# Designing a nanobody against a DUF3892 protein

The target is a DUF3892 domain-containing protein from Caldimonas.

Target sequence: MKEYEITCVTLAEGGTGHEHITHIGNLRGKWQLDLDTAISRIHQQLELFYTVDRHTGEHQYLRIVREEGKRPHLRVRAGGRWKDTLLELPPCNEHCALL

Starting nanobody, with each chain numbered sequentially: EVQLLESGGGLVQAGDSLRLSCAASGRTSDISAMGWFRQAPGKEREFVAAINWRSGSTYYADSVKGRFTISRDNAKNTVYLQMNSLKPEDTAIYYCAADELFVEGLVGNPEEYDYWGQGTQVTVSS

Here is the predicted structure of the unmutated complex.
């Protein structure tokens, strides 16, 4: 199973929450992936996505969040806790090719 | 939401066998891994075994390798723990757990599992 580091996210215009993330990506790798495709790959056990904890170097994985009446979205969970890490990442830019 | 229900615990003698079952219900299509943990009085919950739900790959704590076998029945959304050659030190409450994400290096970490059963008591007398 391939694992990819996420270093950027794209939010829908005017959106501020995890449910508004439309793409995840990597600035150095110059790529981004739309949210529905990322969720599908996690669900099919094809790929994993992670952020790196700046203090420990630990890989902290993105998990699918499902709430009644809402579209699935992604959040980081580590040590049994849900994190706001994705919302703290810089936006992906025009150099991130859509995969 | 996933619900887990363990069954099959009981009182047995050292050397006996016992088979635990854990039935999953609810959003079971989201399950990527299932496992068994156990907790003896006064001790921390410890990893026993896990199975990747899609591939069937199995993982065991060193203390149970060769004696315990985890297996699954995907049609019934059920995982089993066959426990052979039971010892008094196997006495514990056994918990079933399910994880929506499979990360091989994290299967032994209870904090990575999303759903837990209520547990079933296994007591092994000498």
């Amino acid at each position: 199973m391939k694992e990819y580091e996420i270093t950027c996210v794209t939010l829908a215009e005017g959106g501020t929450g995890h449910e508004h993330i439309t793409h995840i990506g990597n600035l150095r790798g110059k790529w981004q992936l739309d949210l529905d495709t990322a969720i599908s790959r996690i669900h099919q056990q094809l790929e994993l996505f992670y952020t790196v904890d700046r203090h420990t170097g630990e890989h902290q994985y993105l998990r699918i969040v499902r709430e009644e009446g809402k579209r699935p979205h992604l959040r980081v969970r580590a040590g049994g806790r849900w994190k706001d890490t994705l919302l703290e990442l810089p936006p992906c830019n025009e150099h991130c090719a859509l995969l | 939401e996933v619900q887990l229900l363990e069954s099959g615990g009981g009182l047995v003698q050292a050397g006996d066998s016992l088979r635990l079952s854990c039935a999953a219900s609810g959003r079971t299509s989201d399950i990527s891994a299932m496992g068994w943990f156990r907790q003896a009085p006064g001790k921390e919950r410890e990893f026993v075994a896990a199975i990747n739900w899609r591939s069937g790959s199995t993982y065991y704590a060193d203390s149970v390798k060769g004696r315990f076998t985890i297996s699954r029945d995907n049609a019934k959304n059920t995982v089993y723990l066959q426990m052979n050659s039971l010892k008094p030190e196997d006495t514990a409450i056994y918990y079933c757990a399910a994880d929506e994400l499979f990360v091989e290096g994290l299967v032994g970490n209870p904090e990575e599992y999303d759903y837990w059963g209520q547990g079933t008591q296994v007591t092994v007398s000498s």

Every structure and every change in binding described here is a computed prediction, not a measurement.

## CDR3 and its surroundings

Trial 1. What does the binder mutation E112→I do?

Prediction: It ranks far lower than the starting design. E112 forms a salt bridge and a backbone hydrogen bond with the target's R63. Isoleucine cannot pair with that charge, which may be why the variant has no reliable placement on the target.

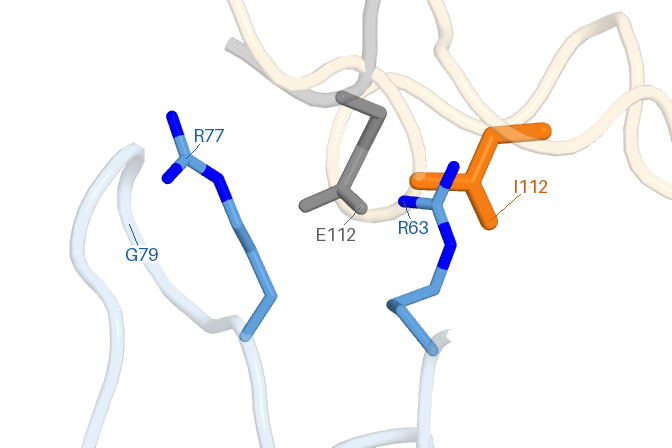
E112→I near target R63, R77 and G79, with the old side chain gray, the new one orange and target residues blue. Each close-up shows one of several predicted models, with close polar atoms joined by dashes; the discussion ignores those that don't recur across predictions.

Trial 2. How does V103→I/G105→N/E112→Q compare?

Prediction: The combination ranks lower than the start. Q112 keeps the backbone hydrogen bond to target R63 but loses the salt bridge. I103 still rests against target Y61, and position 105 still has no lasting contact. Binder S29, S32 and E111 lose backbone hydrogen bonds, though S32 gains another bond to target Q45. The missing charge is a plausible cause, but it is not isolated.

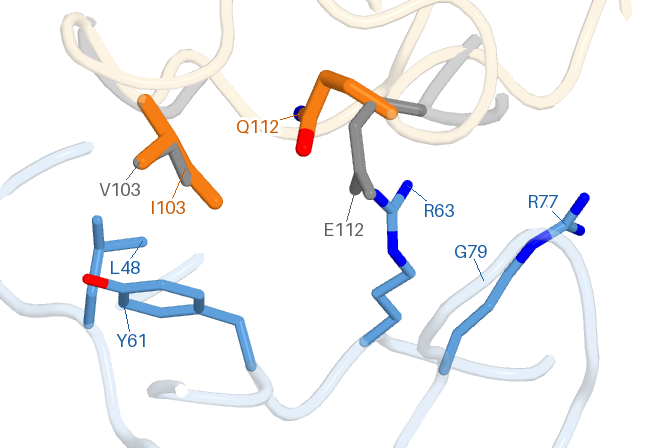
E112→Q and V103→I with target L48, Y61, R63, R77 and G79.

Trial 3. What follows from G105→R?

Prediction: The ranking is about the same, and the mutation is not kept. Where glycine has no steady partner, arginine lies against target Y61 and hydrogen-bonds to it. Added contacts do not always improve predicted binding.

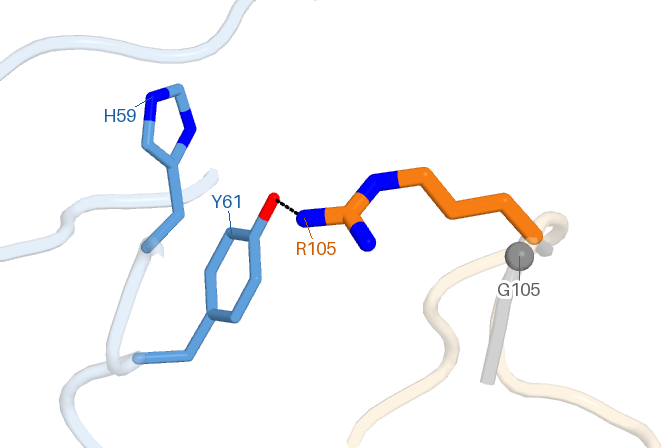
G105→R beside target H59 and Y61.

Trial 4. How does R27→T/S32→N/L101→Q fare?

Prediction: It ranks lower than the start. Beforehand, R27 sits near the like-charged target R66, S32 has a backbone hydrogen bond to target Q45, and L101 nestles among target L48, Y61 and R63. Polar glutamine may suit that last site poorly, but the variant's position is too uncertain to tell.

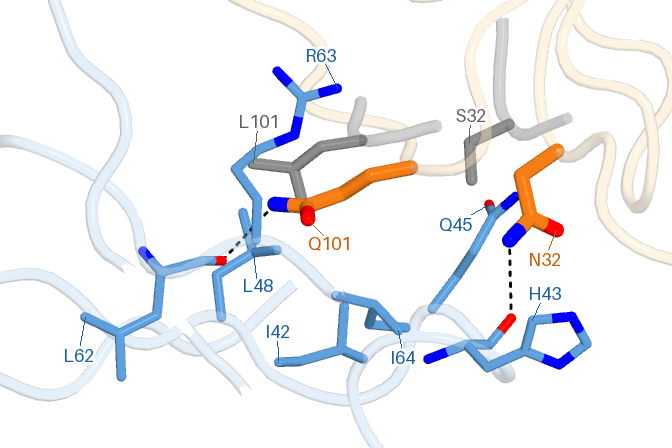
L101→Q and S32→N with target residues including H43, Q45, L48 and R63.

Trial 5. Does E111→D change the ranking?

Prediction: It ranks about level with the start, which stays the best design so far. Both residues make a backbone hydrogen bond to target R77 and lean on target G79, so side-chain length seems to matter little here.

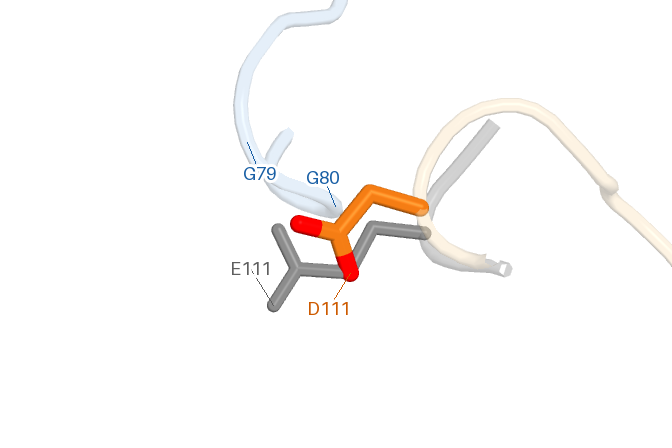
E111→D next to target G79 and G80.

Trial 6. What happens with L106→W?

Prediction: This variant ranks far lower than the start. L106 sits against target Y61, whereas the tryptophan variant has no dependable bound model. The much larger ring may not fit.

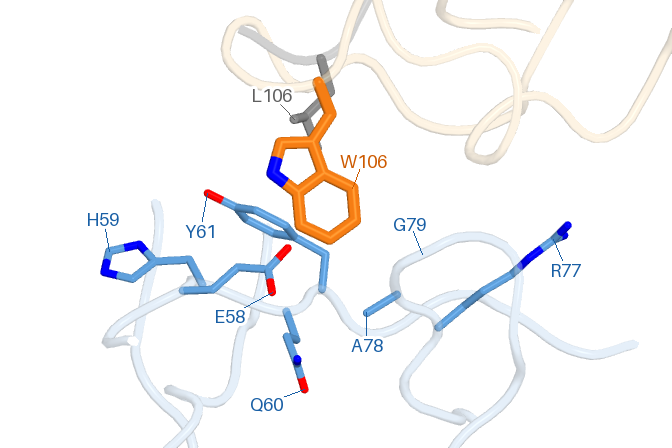
L106→W among target residues including H59, Y61, R77 and G79.

Trial 7. Where does S32→N/E100→L/V103→I rank?

Prediction: Far lower than the start. Originally, S32 hydrogen-bonds to target Q45, E100 grazes target R63, I64 and R66, and V103 meets target Y61. The new contacts are uncertain. Removing an acid near two arginines may hurt, but no single mutation can be blamed.

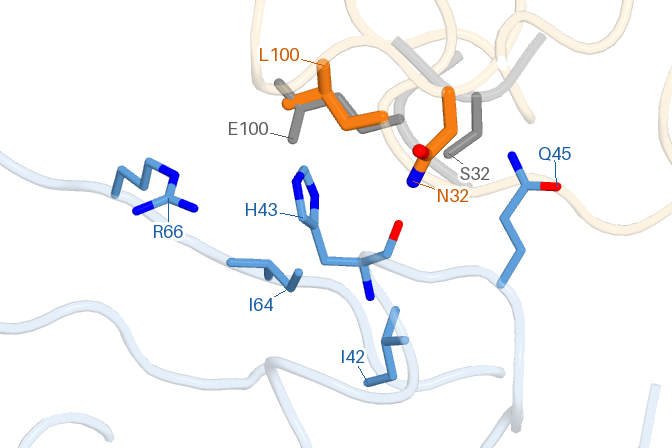
S32→N and E100→L with target I42, H43, Q45, I64 and R66.

Trial 8. What comes of L101→Y/F102→N?

Prediction: The pair ranks far lower, leaving the start in place. L101 fits against target L48, Y61 and R63, while F102 only brushes target M1 and L48. Tyrosine may crowd the leucine's site, although the variant cannot be placed reliably and F102→N could contribute.

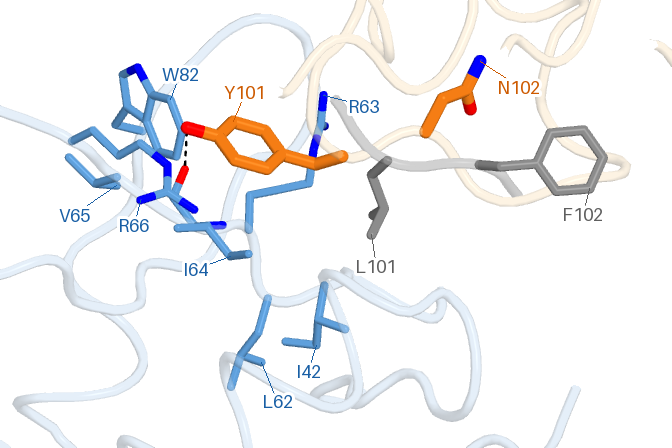
L101→Y and F102→N with target residues including I42, R63, R66 and W82.

## CDR2 and the target's helix

Trial 9. What is the effect of R54→L?

Prediction: It ranks higher and becomes the best design so far. R54 hydrogen-bonds to the backbone of target H43 and lies along Q44 and Q45 at the helix's end. Leucine keeps only the Q45 contact, so the contacts alone do not explain the gain. Perhaps shedding a flexible, positive side chain helps against this arginine-rich site.

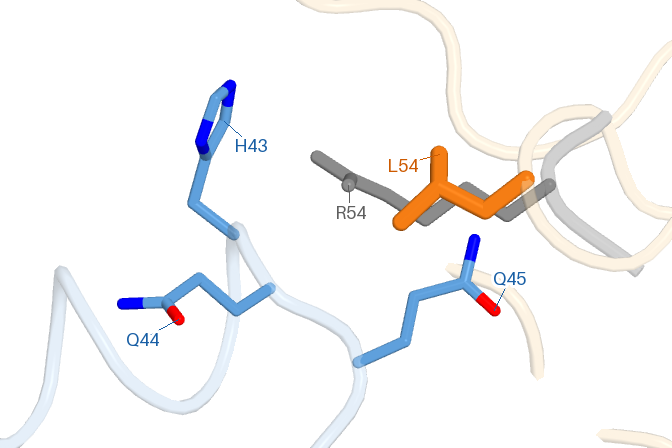
R54→L beside target H43, Q44 and Q45.

## CDR1 and the middle of CDR3

Trial 10. How does S29→T/L101→Q/L106→F fare?

Prediction: It ranks far lower than the R54→L design. There, S29 has a backbone hydrogen bond to target H43, and both leucines touch target Y61, with L101 also reaching L48 and R63. No trustworthy arrangement emerges for the variant, possibly because added polarity and bulk disturb this nonpolar cluster.

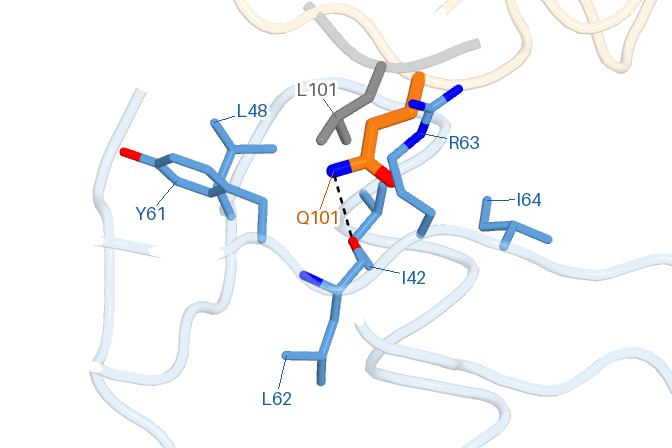
L101→Q with target residues including L48, Y61 and R63.

Trial 11. What does R27→I/V103→S do?

Prediction: The result ranks far lower than the best design so far. The mutations remove a positive charge near target R66 and put a small polar residue where valine meets target Y61. Lost nonpolar contact may outweigh any relief of repulsion, though the new interface is unresolved.

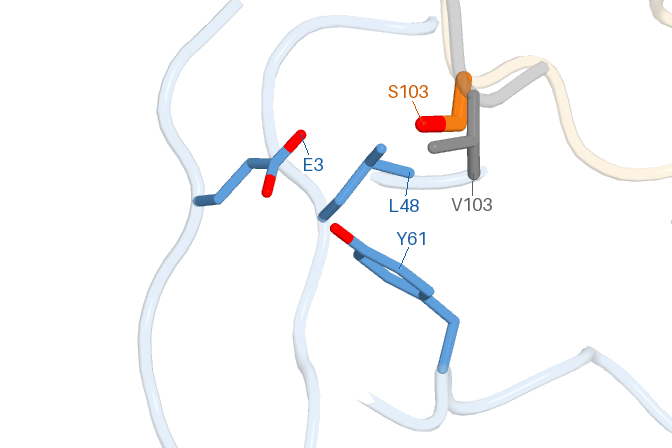
V103→S near target E3, L48 and Y61.

Trial 12. What about V103→D?

Prediction: It ranks far lower and is set aside. Aspartate puts a charge where valine rests on the ring of target Y61, and no convincing complex results. This single mutation suggests that position 103 needs a nonpolar side chain.

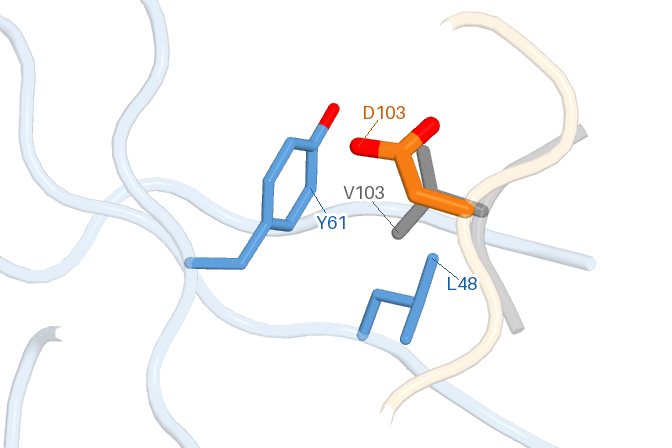
V103→D laid onto the earlier design's pose, with target L48 and Y61.

Trial 13. How does D30→G/L106→I compare?

Prediction: Against the best design so far, it ranks lower. G30 loses aspartate's salt bridge to target R66 and merely skims H43. I106 only grazes target Y61 and R63, where leucine sits firmly against Y61. Binder E100 picks up a salt bridge to R66, but S32 loses its backbone bond to target Q45 and D114 its bridge to target R63. Either mutation could be responsible.

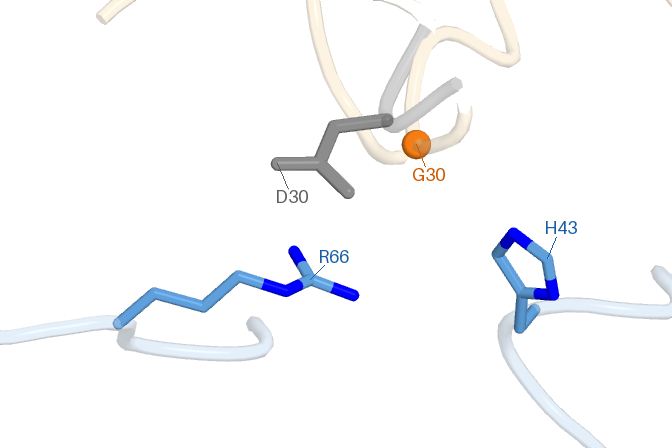
D30→G with target H43 and R66.

Trial 14. Where does F102→S/L106→F rank?

Prediction: Far lower, so the R54→L design stays. F102 lightly touches target M1, Q45 and L48, and L106 contacts target Y61. The variant's contacts cannot be trusted. As with tryptophan, an aromatic ring at 106 may be too bulky, but losing F102 may also matter.

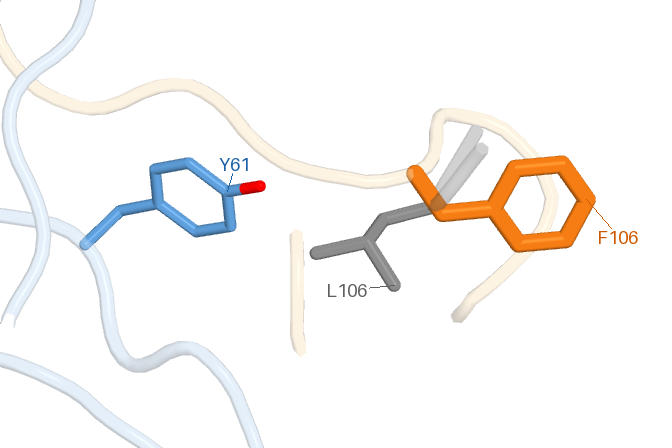
L106→F overlaid on the earlier design's pose, beside target Y61.

## From the target's helix to its arginines

Trial 15. What happens with S32→Q/D114→E?

Prediction: The pair ranks higher and is carried forward. Q32 trades serine's backbone bond to target Q45 for hydrogen bonds to the backbone of target I42 and H43, while lying against Q45. E114 loses aspartate's salt bridges to target R63 and R77, only brushing R77 and W82, and binder S29 loses its backbone bond to H43. Glutamine's longer reach may explain the gain, but neither mutation is tested alone.

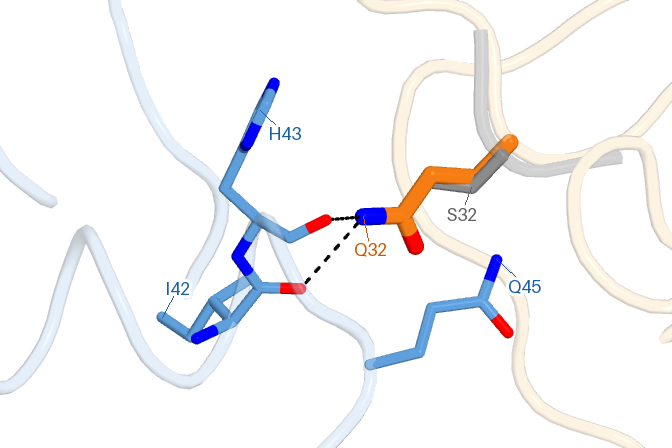
S32→Q with target I42, H43 and Q45.

Trial 16. What is the effect of D99→A?

Prediction: It ranks higher and joins the best design so far. Alanine gives up the salt bridge to target R63 and makes no lasting contact. Binder E114 now pairs with R63, while Q32 loses its bond to target H43. With E112 also nearby, D99 may be a surplus acid around one arginine.

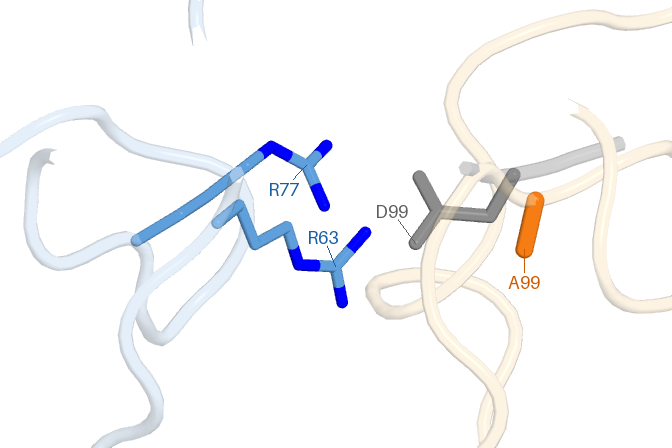
D99→A near target R63 and R77.

Trial 17. How does L101→K fare?

Prediction: Lysine ranks far lower, and leucine stays. L101 lies among target L48, Y61 and R63, whereas the variant finds no well-defined position. A positive charge probably suits neither the nonpolar surface nor the neighboring arginine.

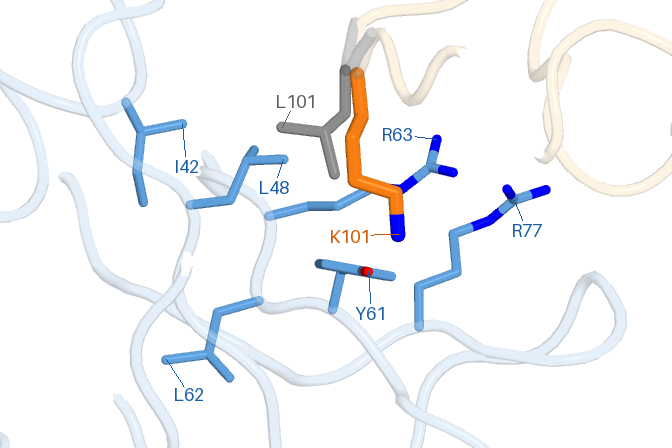
L101→K laid onto the earlier design's pose, with target residues including L48, Y61 and R63.

Trial 18. What comes of R27→W/E111→T/E114→D?

Prediction: This combination ranks higher and becomes the best design so far. R27 by now rests against target R66, but W27 has no steady partner. T111 preserves the backbone bond to target R77 and the contact with G79. E114 bridges only to target R63 while touching R77, and the restored D114 bridges to both. Binder S29 also gains a hydrogen bond to target H43. The extra charge pairing may help, but the credit cannot be divided.

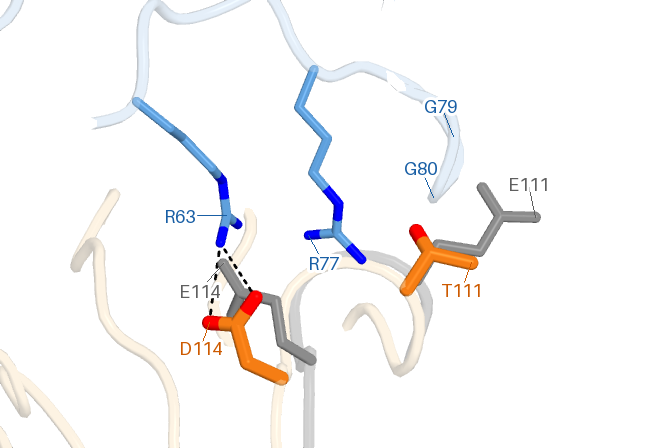
E111→T and E114→D with target R63, R77, G79 and G80.

Trial 19. What does D30→N do?

Prediction: It ranks far lower and is not kept. D30 hydrogen-bonds to target H43 and lies against target R66 in a salt bridge. Asparagine has nearly the same shape, yet gives no reliable complex, which suggests that the charge matters.

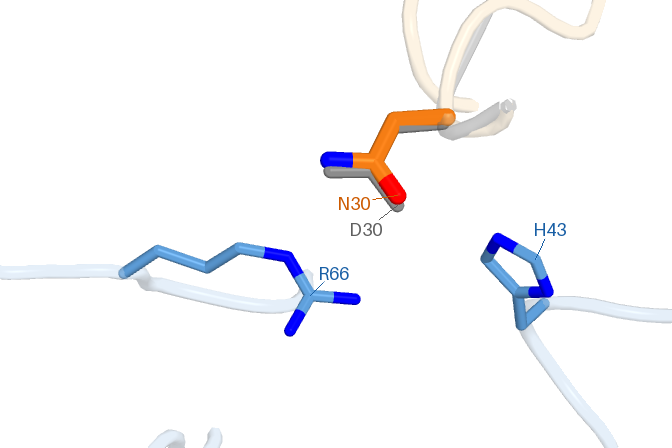
D30→N overlaid on the earlier design's pose, with target H43 and R66.

## The interface as a whole

The best design overall carries R27→W/S32→Q/R54→L/D99→A/E111→T. It ranks far higher than the start, and its interface is predicted with confidence.

Final sequence: EVQLLESGGGLVQAGDSLRLSCAASGWTSDIQAMGWFRQAPGKEREFVAAINWLSGSTYYADSVKGRFTISRDNAKNTVYLQMNSLKPEDTAIYYCAAAELFVEGLVGNPTEYDYWGQGTQVTVSS

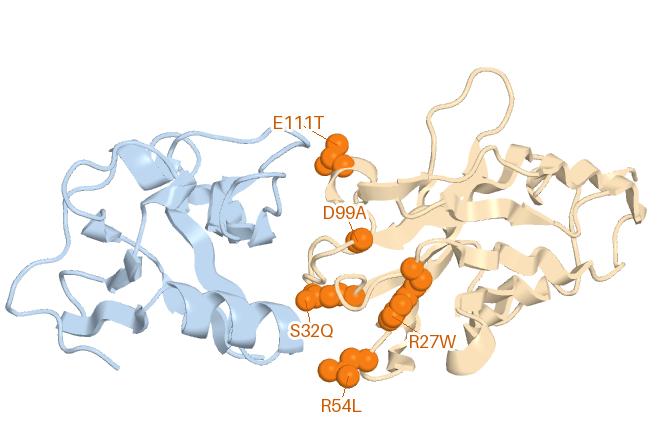
The final complex, with the target pale blue, the binder pale orange and side chains that differ from the start as orange spheres.

The predictions favor well-placed acids facing the target's arginines: binder D30 at R66, E112 at R63, and D114 at both R63 and R77. Not every salt bridge is worth keeping, since alanine outranks aspartate at 99.

Over target L48 and Y61, they favor medium-sized aliphatic side chains, namely binder L101, V103 and L106. At the end of the target's helix, the preferred design sets leucine at 54 and glutamine at 32 against Q45, with binder S29 and N52 adding hydrogen bonds. Binder position 111 keeps its backbone bond with each side chain tried and appears tolerant.

The changes to avoid, by these predictions, are neutralizing binder D30 or E112, putting charged or polar residues at 101 or 103, and adding aromatic bulk at 106.